# Side chains at the interface of a minibinder and a CBS domain-containing protein

The target was a CBS domain-containing protein from Pseudonocardiaceae.

Target sequence: MELATAPVISIDDETDALAALRAMHTNQIRHLPVLSAGSCVGIVSETDLLTGLLTRTRGPLPTCGELCRRPAPSVDERASRAHVARVMRESASDAVVVWSGRHVVGVLTAVDLVRSLVQEGETP

Starting binder sequence: MKYKFFIKSKLDVVSALRKAAKEKFSEKEIKNLKNNGEIIEFLREVLDEIFSQMEENGLNFEFIEN

The predicted pose of the binder on its target:
């Protein structure tokens, strides 16, 4: 898949939800792979962060580790669009983590997938 | 945006976000925000404005990233 070419933006599992939302704002993204000791353990969405932030009324702010989906819905970088769509449906997630071997190389969203299909439909 | 946000801590951001939500949506709608894209979109816009005003006022995002 060549649908996501931007550098990977990820977040540590101990980072609080507000800091993660700021990172999403700064980078104009709505999903972050969540790392624990440098390894991807999950993925968190803007919706997950907002839900956690507004439902937690006492104590410290919730962390990305607490709010993320585990394990991260994932595909290999060579996955077909059909396979990606199947993973999204089966995980009830609008995003997947993209792997090259043992390394996270990106995030692919449902919007990205749809954009790819529209571009493919434009033929000479 | 018509209003300025007075932000000196992470709690001020959360309070501002909750206040904005309660002014537009019922408590029932807020409790179900995961299932309501309208609320999510609104909250995103409020947060974007809060973060923009913090940047304009020179507030340090270090308290968020630490």
């Amino acid at each position: 898949m060549e649908l996501a070419t931007a550098p990977v933006i990820s977040i540590d599992d101990e980072t609080d939800a507000l800091a993660a939302l700021r990172a999403m704002h700064t980078n104009q993204i709505r999903h972050l792979p969540v790392l624990s000791a440098g390894s991807c353990v999950g993925i968190v969405s803007e919706t997950d962060l907002l839900t956690g932030l507004l439902t937690r009324t006492r104590g410290p702010l919730p962390t990305c580790g607490e709010l993320c989906r585990r394990p991260a819905p994932s595909v290999d970088e060579r996955a077909s669009r059909a396979h990606v769509a199947r993973v999204m449906r089966e995980s009830a997630s609008d995003a997947v983590v993209v792997w090259s071997g043992r390394h996270v190389v990106g995030v692919l969203t449902a919007v990205d997938l749809v954009r790819s299909l529209v571009q493919e439909g434009e033929t000479p | 945006m018509k209003y300025k946000f007075f932000i000196k801590s992470k709690l001020d951001v959360v309070s501002a976000l909750r206040k904005a939500a309660k002014e537009k949506f019922s408590e029932k709608e807020i409790k179900n925000l995961k299932n309501n894209g309208e609320i999510i979109e609104f909250l995103r816009e409020v947060l974007d404005e809060i973060f923009s005003q913090m940047e304009e006022n020179g507030l340090n995002f270090e308290f968020i990233e630490n």

All structures and binding outcomes described here were predicted by computation, and none was measured in an experiment.

## The target's leucines and their polar border

Round 1 introduced V13F, L43S and E65D into the binder, and predicted affinity for the target worsened sharply. In the starting design, binder Val13 in helix 1 had rested against target Leu18, and binder Leu43 in helix 3 against target Leu50 and Leu54. Binder Glu65 had no lasting contact. The variant could not be placed reliably on the target. Serine probably gave up hydrophobic packing, and phenylalanine may have been too bulky, but the effects could not be separated. The starting design remained the running best.

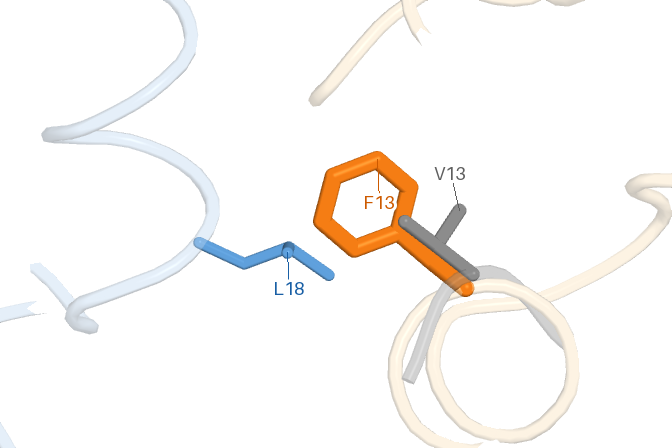
V13F is shown near target Leu18, with the old side chain in gray, the new one in orange and the target in blue. Only one of the repeated predictions is pictured each time, with dashes for its possible hydrogen bonds; the description keeps to bonds found in a majority of the models.

In round 2, R18I, K34R and E49Q were made, and recognition of the target was predicted to improve. Binder Lys34, in a loop, had only grazed target Thr47 and Thr51. Arg34 lay against both and formed a salt bridge with target Asp48, although it also approached the positive charge of target Arg69. Arginine's broad guanidinium group suits such a mixture of packing and charge pairing.

Binder Arg18 had hydrogen-bonded to the backbone of target Leu53 and Arg56 and leaned on Leu54, whereas Ile18 merely brushed Leu54. Binder position 49 had no persistent contact before or after. Arg34 was therefore the likeliest source of the gain, though it was not tested alone. All three substitutions were carried forward.

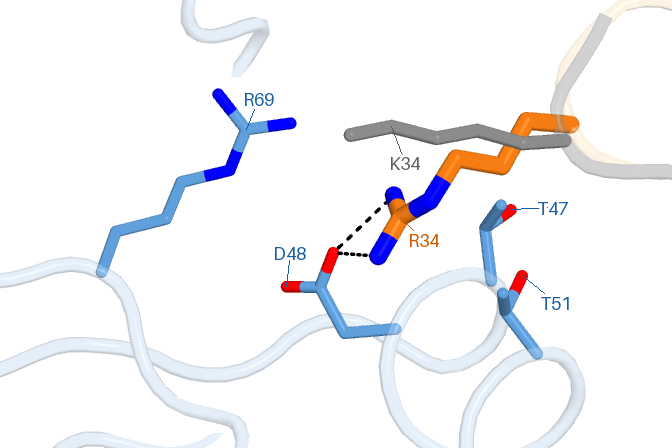
K34R is shown with target Thr47, Asp48, Thr51 and Arg69.

When V14A, L47A and F51Y were applied in round 3, contact with the target was expected to weaken greatly. Two residues of binder helix 3 had shared a patch, with Leu47 against target Leu21 and Phe51 across target Leu18, Leu21, Arg22 and His25. Binder Val14 had made only glancing contacts. No dependable bound arrangement emerged. The alanines removed nonpolar surface, and the tyrosine hydroxyl may have been hard to bury without a hydrogen-bond partner. None was kept.

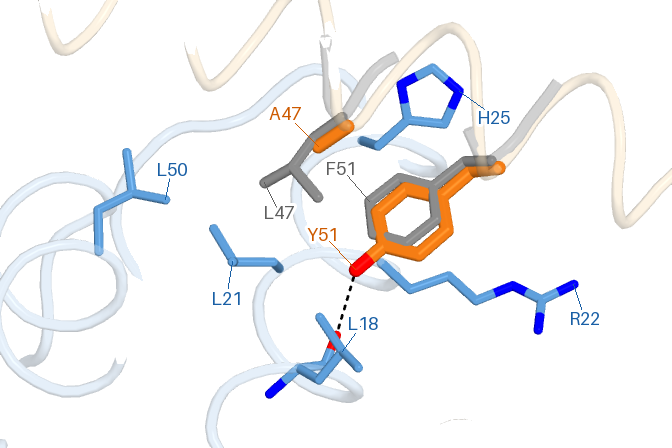
F51Y and L47A are shown with target Leu18, Leu21, Arg22, His25 and Leu50.

After L17M, L43S and M54V in round 4, modelled binding fell far below that of the running best. Binder Leu17 and Leu43 had both met target Leu54, with Leu43 also reaching Leu50, while binder Met54 had skimmed target Arg22. The variant's position on the target was uncertain, and it was discarded. The recurrence of L43S suggested that a small polar side chain was a poor partner for the target's leucines.

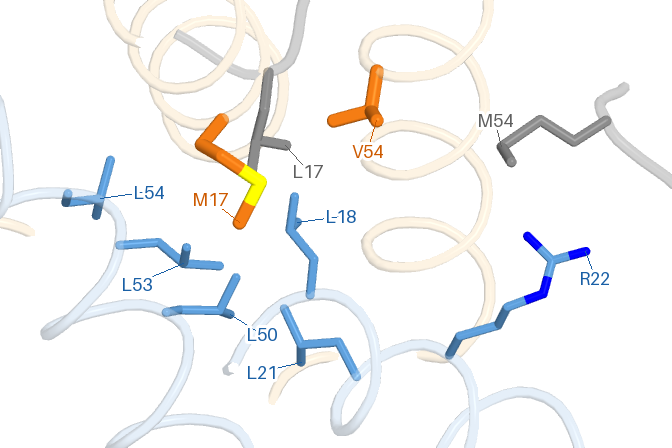
L17M and M54V are shown with target Leu18, Leu21, Arg22, Leu50, Leu53 and Leu54.

Round 5 brought F51V, E55D and F61Y, and predicted affinity worsened greatly. All three binder positions had bordered target Arg22. Phe51 lay against it, Glu55 touched it lightly, and the loop residue Phe61 covered it along with target Leu18 and Ala19. No trustworthy complex was obtained, so the explanation was an inference: valine probably could not span the surface that the Phe51 ring had covered, and the other changes may have added to the loss. The running best stood.

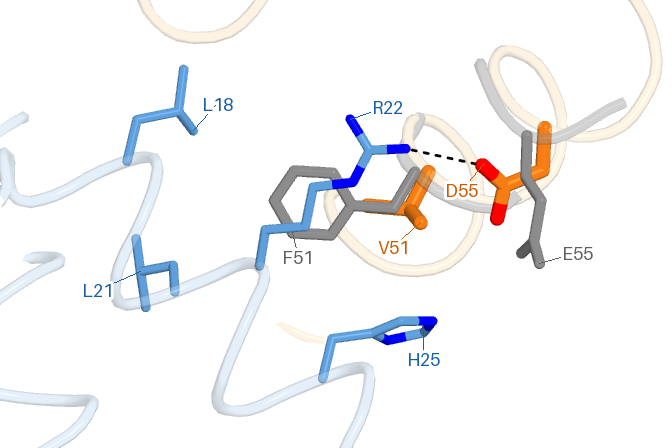
F51V and E55D are shown with target Leu18, Leu21, Arg22 and His25.

With R34Y, L43W and L47A made in round 6, recognition was predicted to deteriorate severely. Tyrosine lacked the charge that had paired binder Arg34 with target Asp48. Tryptophan put a much larger group where Leu43 had met target Leu50 and Leu54, and alanine shortened the side chain that had reached target Leu21. Any of these could have explained why the variant found no convincing placement, and it was dropped.

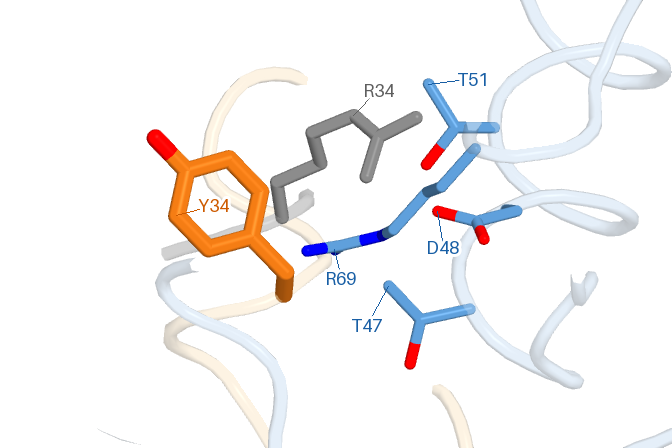
R34Y is shown with target Thr47, Asp48, Thr51 and Arg69.

When round 7 applied L33K and L43Q, the interaction was expected to weaken greatly. Binder Leu33, in a loop, had rested on target Thr51 and Leu54, sharing the latter with binder Leu43. The substitutions introduced a charge and an amide at this largely nonpolar site, and both groups are costly to remove from water. That offered a plausible reason why no reliable complex was predicted. Neither was retained.

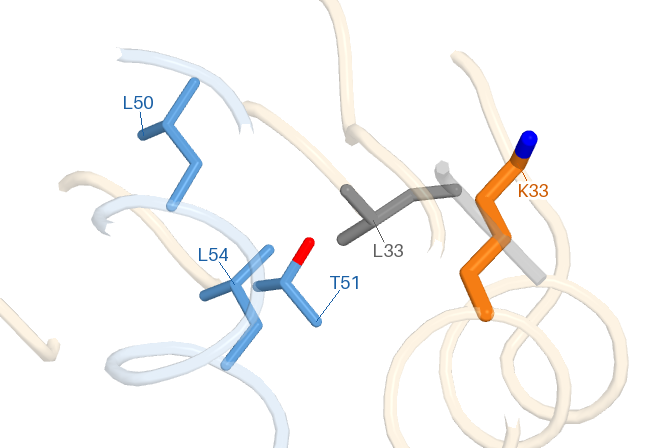
L33K is shown with target Leu50, Thr51 and Leu54, with the variant superimposed on the earlier design's pose.

## The loop at target Leu61 and the charged edges

After L11K and I64L in round 8, modelled binding moved upward relative to the running best. Binder Leu11, in helix 1, had made no lasting contact. Lys11 hydrogen-bonded to the backbone of target Gly59 and lay along target Leu61. Lysine can do both because its amino group sits at the end of a long hydrocarbon stem. Binder position 64 had no steady partner as either residue, so the contacts pointed to L11K, although no variant isolated it. Both substitutions entered the running best.

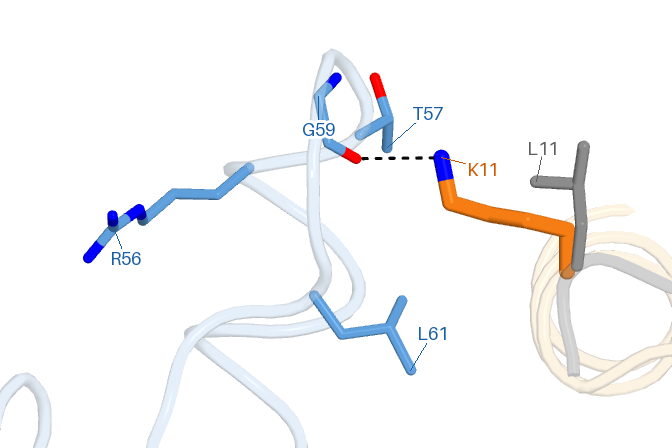
L11K is shown with target Arg56, Thr57, Gly59 and Leu61.

Round 9 introduced L43W and R44K, and predicted affinity worsened sharply. Binder Trp43 still met target Leu50 and Leu54. Binder Lys44 kept the salt bridge that Arg44 had made with target Glu46, but no longer lay against target Arg30. Farther away, binder Lys11 lost its hold on target Gly59 and Leu61, and binder Arg34 came off target Thr47. The bulky indole may have shifted the whole binder, preserving local contacts at the expense of distant ones. The pair was rejected.

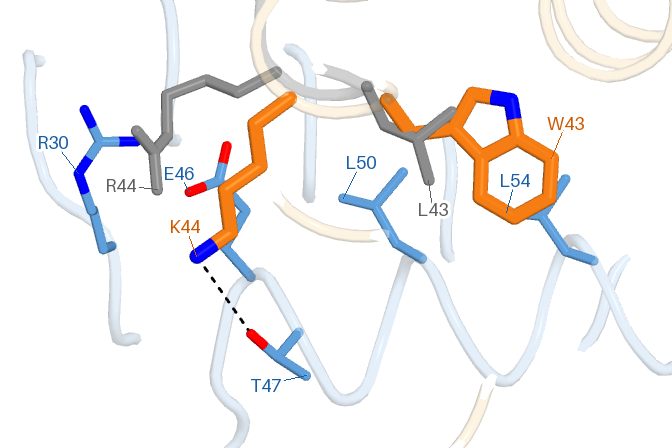
R44K and L43W are shown with target Arg30, Glu46, Thr47, Leu50 and Leu54.

Once R34S and F61Q were made in round 10, recognition was predicted to deteriorate. Binder Ser34 only grazed target Thr47 and Thr51, and the salt bridge to target Asp48 was gone. Binder Gln61 maintained none of the phenylalanine's contacts with target Leu18, Ala19 and Arg22. Binder Glu55 settled against that arginine, but apparently could not compensate for the missing charge and ring. The running best was unchanged.

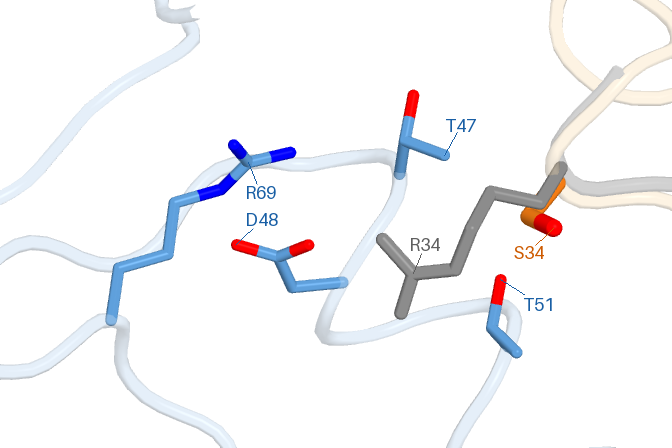
R34S is shown with target Thr47, Asp48, Thr51 and Arg69.

When S15A and K28E were applied in round 11, binding was expected to persist essentially unchanged. Binder positions 15 and 28, in helices 1 and 2, had no regular contact with the target before or after, which probably explained why even a charge reversal mattered little. Neither substitution was carried forward.

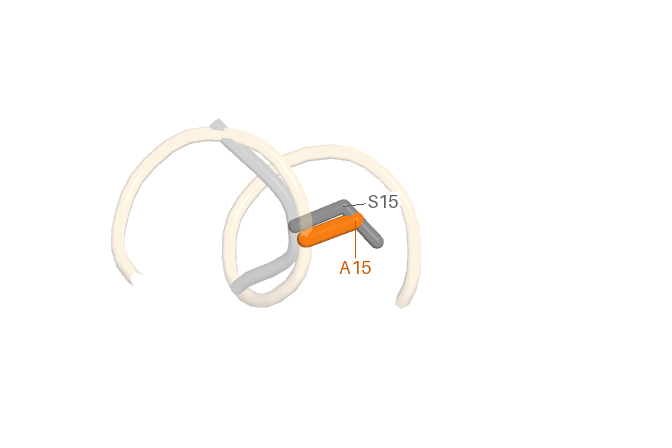
S15A is shown with no target residue near enough to be drawn.

Following R44N and D48W in round 12, modelled binding moved downward from the running best. Binder Asn44 still touched target Glu46 but, being neutral, formed no salt bridge. Binder Trp48 stayed against target His25 without the hydrogen bond that binder Asp48 had made. Elsewhere, binder Glu41 gained a salt bridge with target Arg30, while binder Phe51 lost contact with target Leu21. Simple packing seemed a poor replacement for matched polar interactions here, and the variant was set aside.

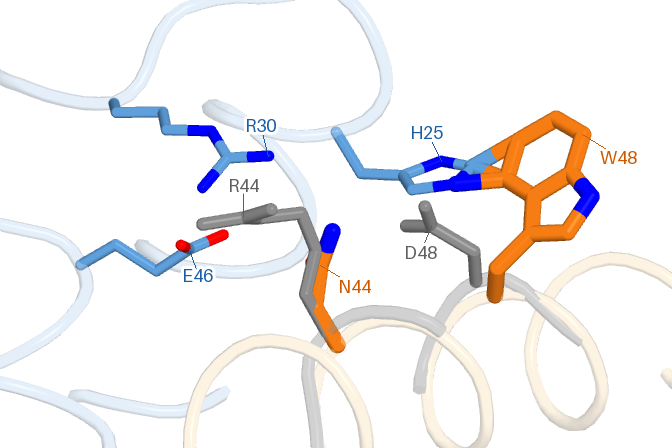
R44N and D48W are shown with target His25, Arg30 and Glu46.

Round 13 combined L33F, L43D and R44K, and predicted affinity worsened greatly. No credible bound structure was found. Aspartate placed a negative charge where binder Leu43 had faced target Leu50 and Leu54, which was probably the most damaging change. A larger residue beside target Thr51 and Leu54, or the exchange of arginine for lysine beside target Glu46, could also have contributed. None was kept.

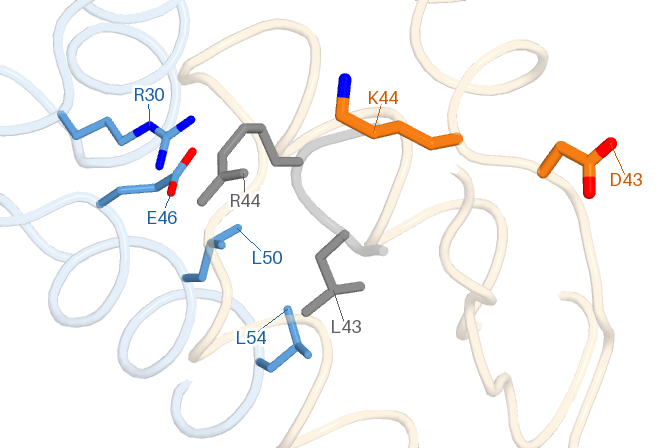
R44K and L43D are shown with target Arg30, Glu46, Leu50 and Leu54, with the variant overlaid on the earlier design's pose.

## The binder's chain ends

With K28E, E62D and N66Q made in round 14, recognition was predicted to continue much as before. The binder's terminal Asn66 had brushed target Asp16, whereas the longer Gln66 rested on target Leu61 and hydrogen-bonded to its backbone. Binder positions 28 and 62 remained without stable contacts. The salt bridge between binder Glu55 and target Arg22 disappeared, perhaps offsetting any gain. The running best was retained.

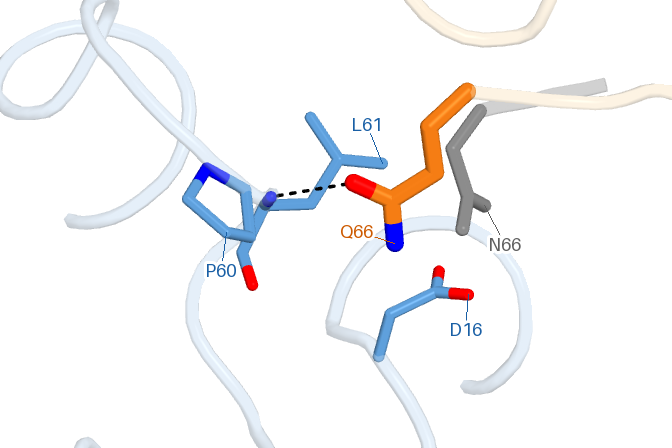
N66Q is shown with target Asp16, Pro60 and Leu61.

When round 15 applied Y3I and N66Q, the interaction was expected to stay about as strong. Binder position 3 did not engage the target as either residue. Gln66 again reached target Leu61 and its backbone, while binder Leu43 lost contact with target Leu54. A hydrogen bond at a chain end may be worth little, since it competes with water and restrains a mobile residue. Neither substitution was adopted.

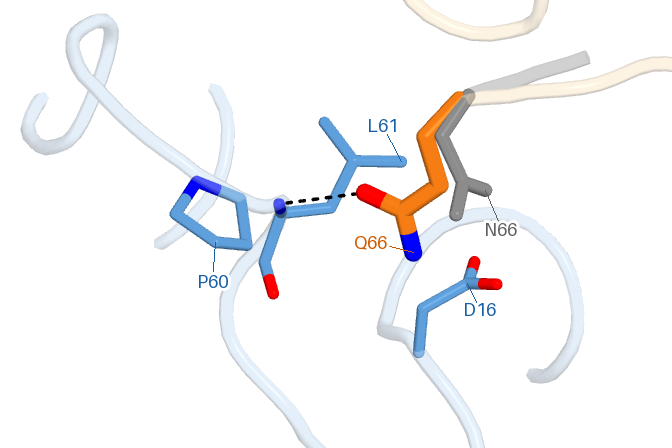
Target Asp16, Pro60 and Leu61 are drawn around N66Q.

## The target helix from Glu46 to Leu54

After I40Q, R44E and F61I in round 16, modelled binding dropped far below the running best. Binder Ile40 had sat against target Thr47 and Leu50, and glutamine made that position polar. Glu44 put a negative charge where arginine had paired with target Glu46, and Ile61 removed the ring that had covered target Leu18, Ala19 and Arg22. The variant had no well-defined placement, plausibly through both repulsion and lost packing, and was discarded.

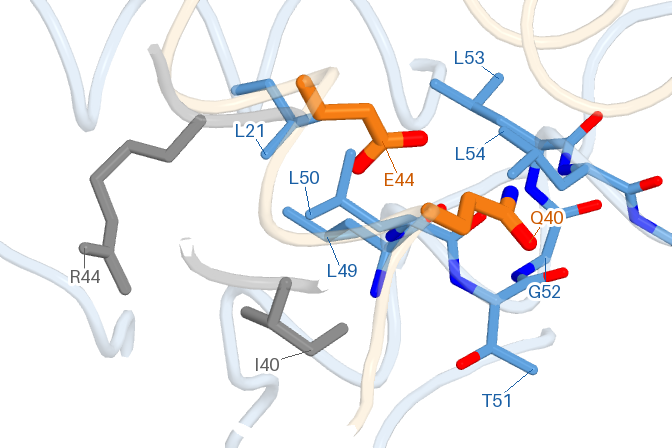
R44E and I40Q are shown with target residues including Leu21, Leu50, Thr51 and Leu54, with the variant superimposed on the earlier design's pose.

Round 17 introduced L33P and N66Q, and predicted affinity was roughly maintained. Binder Pro33 preserved the leucine's contacts with target Thr51 and Leu54, suggesting that this loop position could accommodate a compact nonpolar ring. Gln66 once more lay against target Leu61 and bonded to its backbone, while binder Arg34 lost contact with target Thr47. The running best stayed in place.

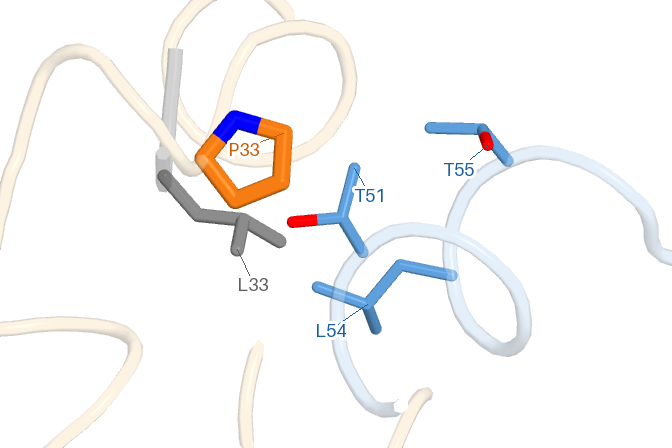
L33P is shown with target Thr51, Leu54 and Thr55.

In round 18, R34T, R44K and E55V were made, and recognition was predicted to deteriorate. Binder Thr34 and Val55 had no lasting contacts, so the salt bridges to target Asp48 and Arg22 were lost. Binder Lys44 still paired with target Glu46 and remained near the like charge of target Arg30, without resting on it. Binder Ile40 and Leu43 both left target Leu50, and binder Asp48 approached the negative target Glu46. The missing charge pairs may have helped seat the binder. The substitutions were not kept.

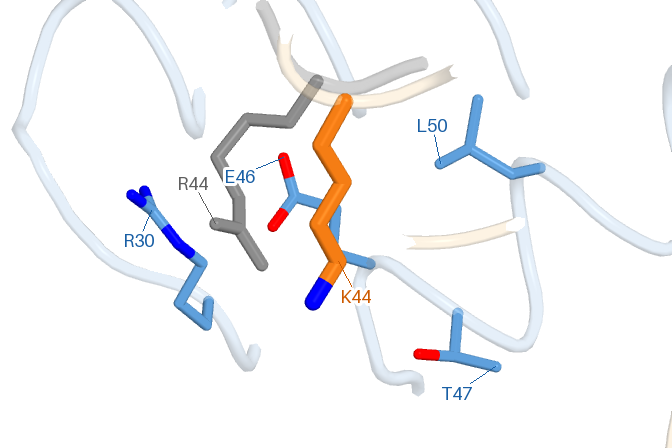
R44K is shown with target Arg30, Glu46, Thr47 and Leu50.

## The interface as a whole

The best design overall came from round 8 and carried L11K, R18I, K34R, E49Q and I64L. It was predicted to bind far better than the starting design, and its interface was modelled with confidence.

Final binder sequence: MKYKFFIKSKKDVVSALIKAAKEKFSEKEIKNLRNNGEIIEFLREVLDQIFSQMEENGLNFEFLEN

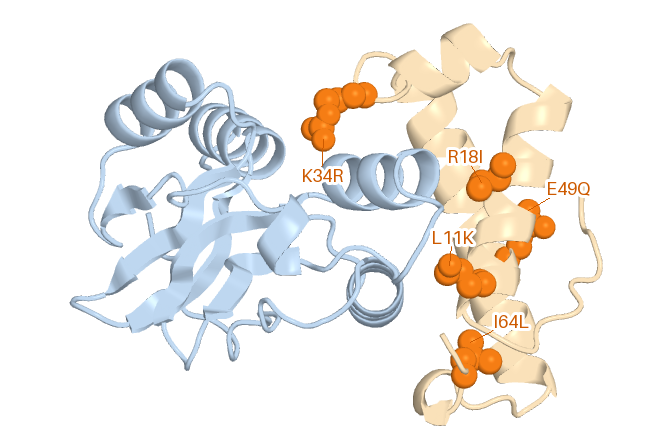
The final complex is shown with the target in pale blue, the binder in pale orange and the side chains that differ from the start as orange spheres.

The predictions favored a hydrophobic face on binder helix 3. Aliphatic Ile40, Leu43 and Leu47 together covered target Thr47, Leu50, Leu54 and Leu21, while aromatic Phe51 and the loop residue Phe61 covered the target patch from Leu18 to His25. Binder Val13 and Leu33 extended this nonpolar surface, and proline was tolerated at position 33.

Around that face, the predictions favored polar side chains with matching partners. Binder Lys10, Arg34 and Arg44 paired with target Asp16, Asp48 and Glu46, respectively. Binder Lys11 reached the backbone of target Gly59, and the binder's acidic Asp48 and Glu55 engaged target His25 and Arg22.

The clearest thing to avoid was replacing binder Leu43, since every variant with a polar, charged or bulky residue there was predicted to bind far worse. Variants that shortened Leu47, replaced Phe51 or Phe61, or gave up Arg34 or Arg44 also lost predicted affinity, though always alongside other substitutions. Changes at binder positions 3, 15, 28, 62 and 66 made little difference. Overall, the predictions favored closely fitting nonpolar side chains over the target's leucines, with complementary charges around them.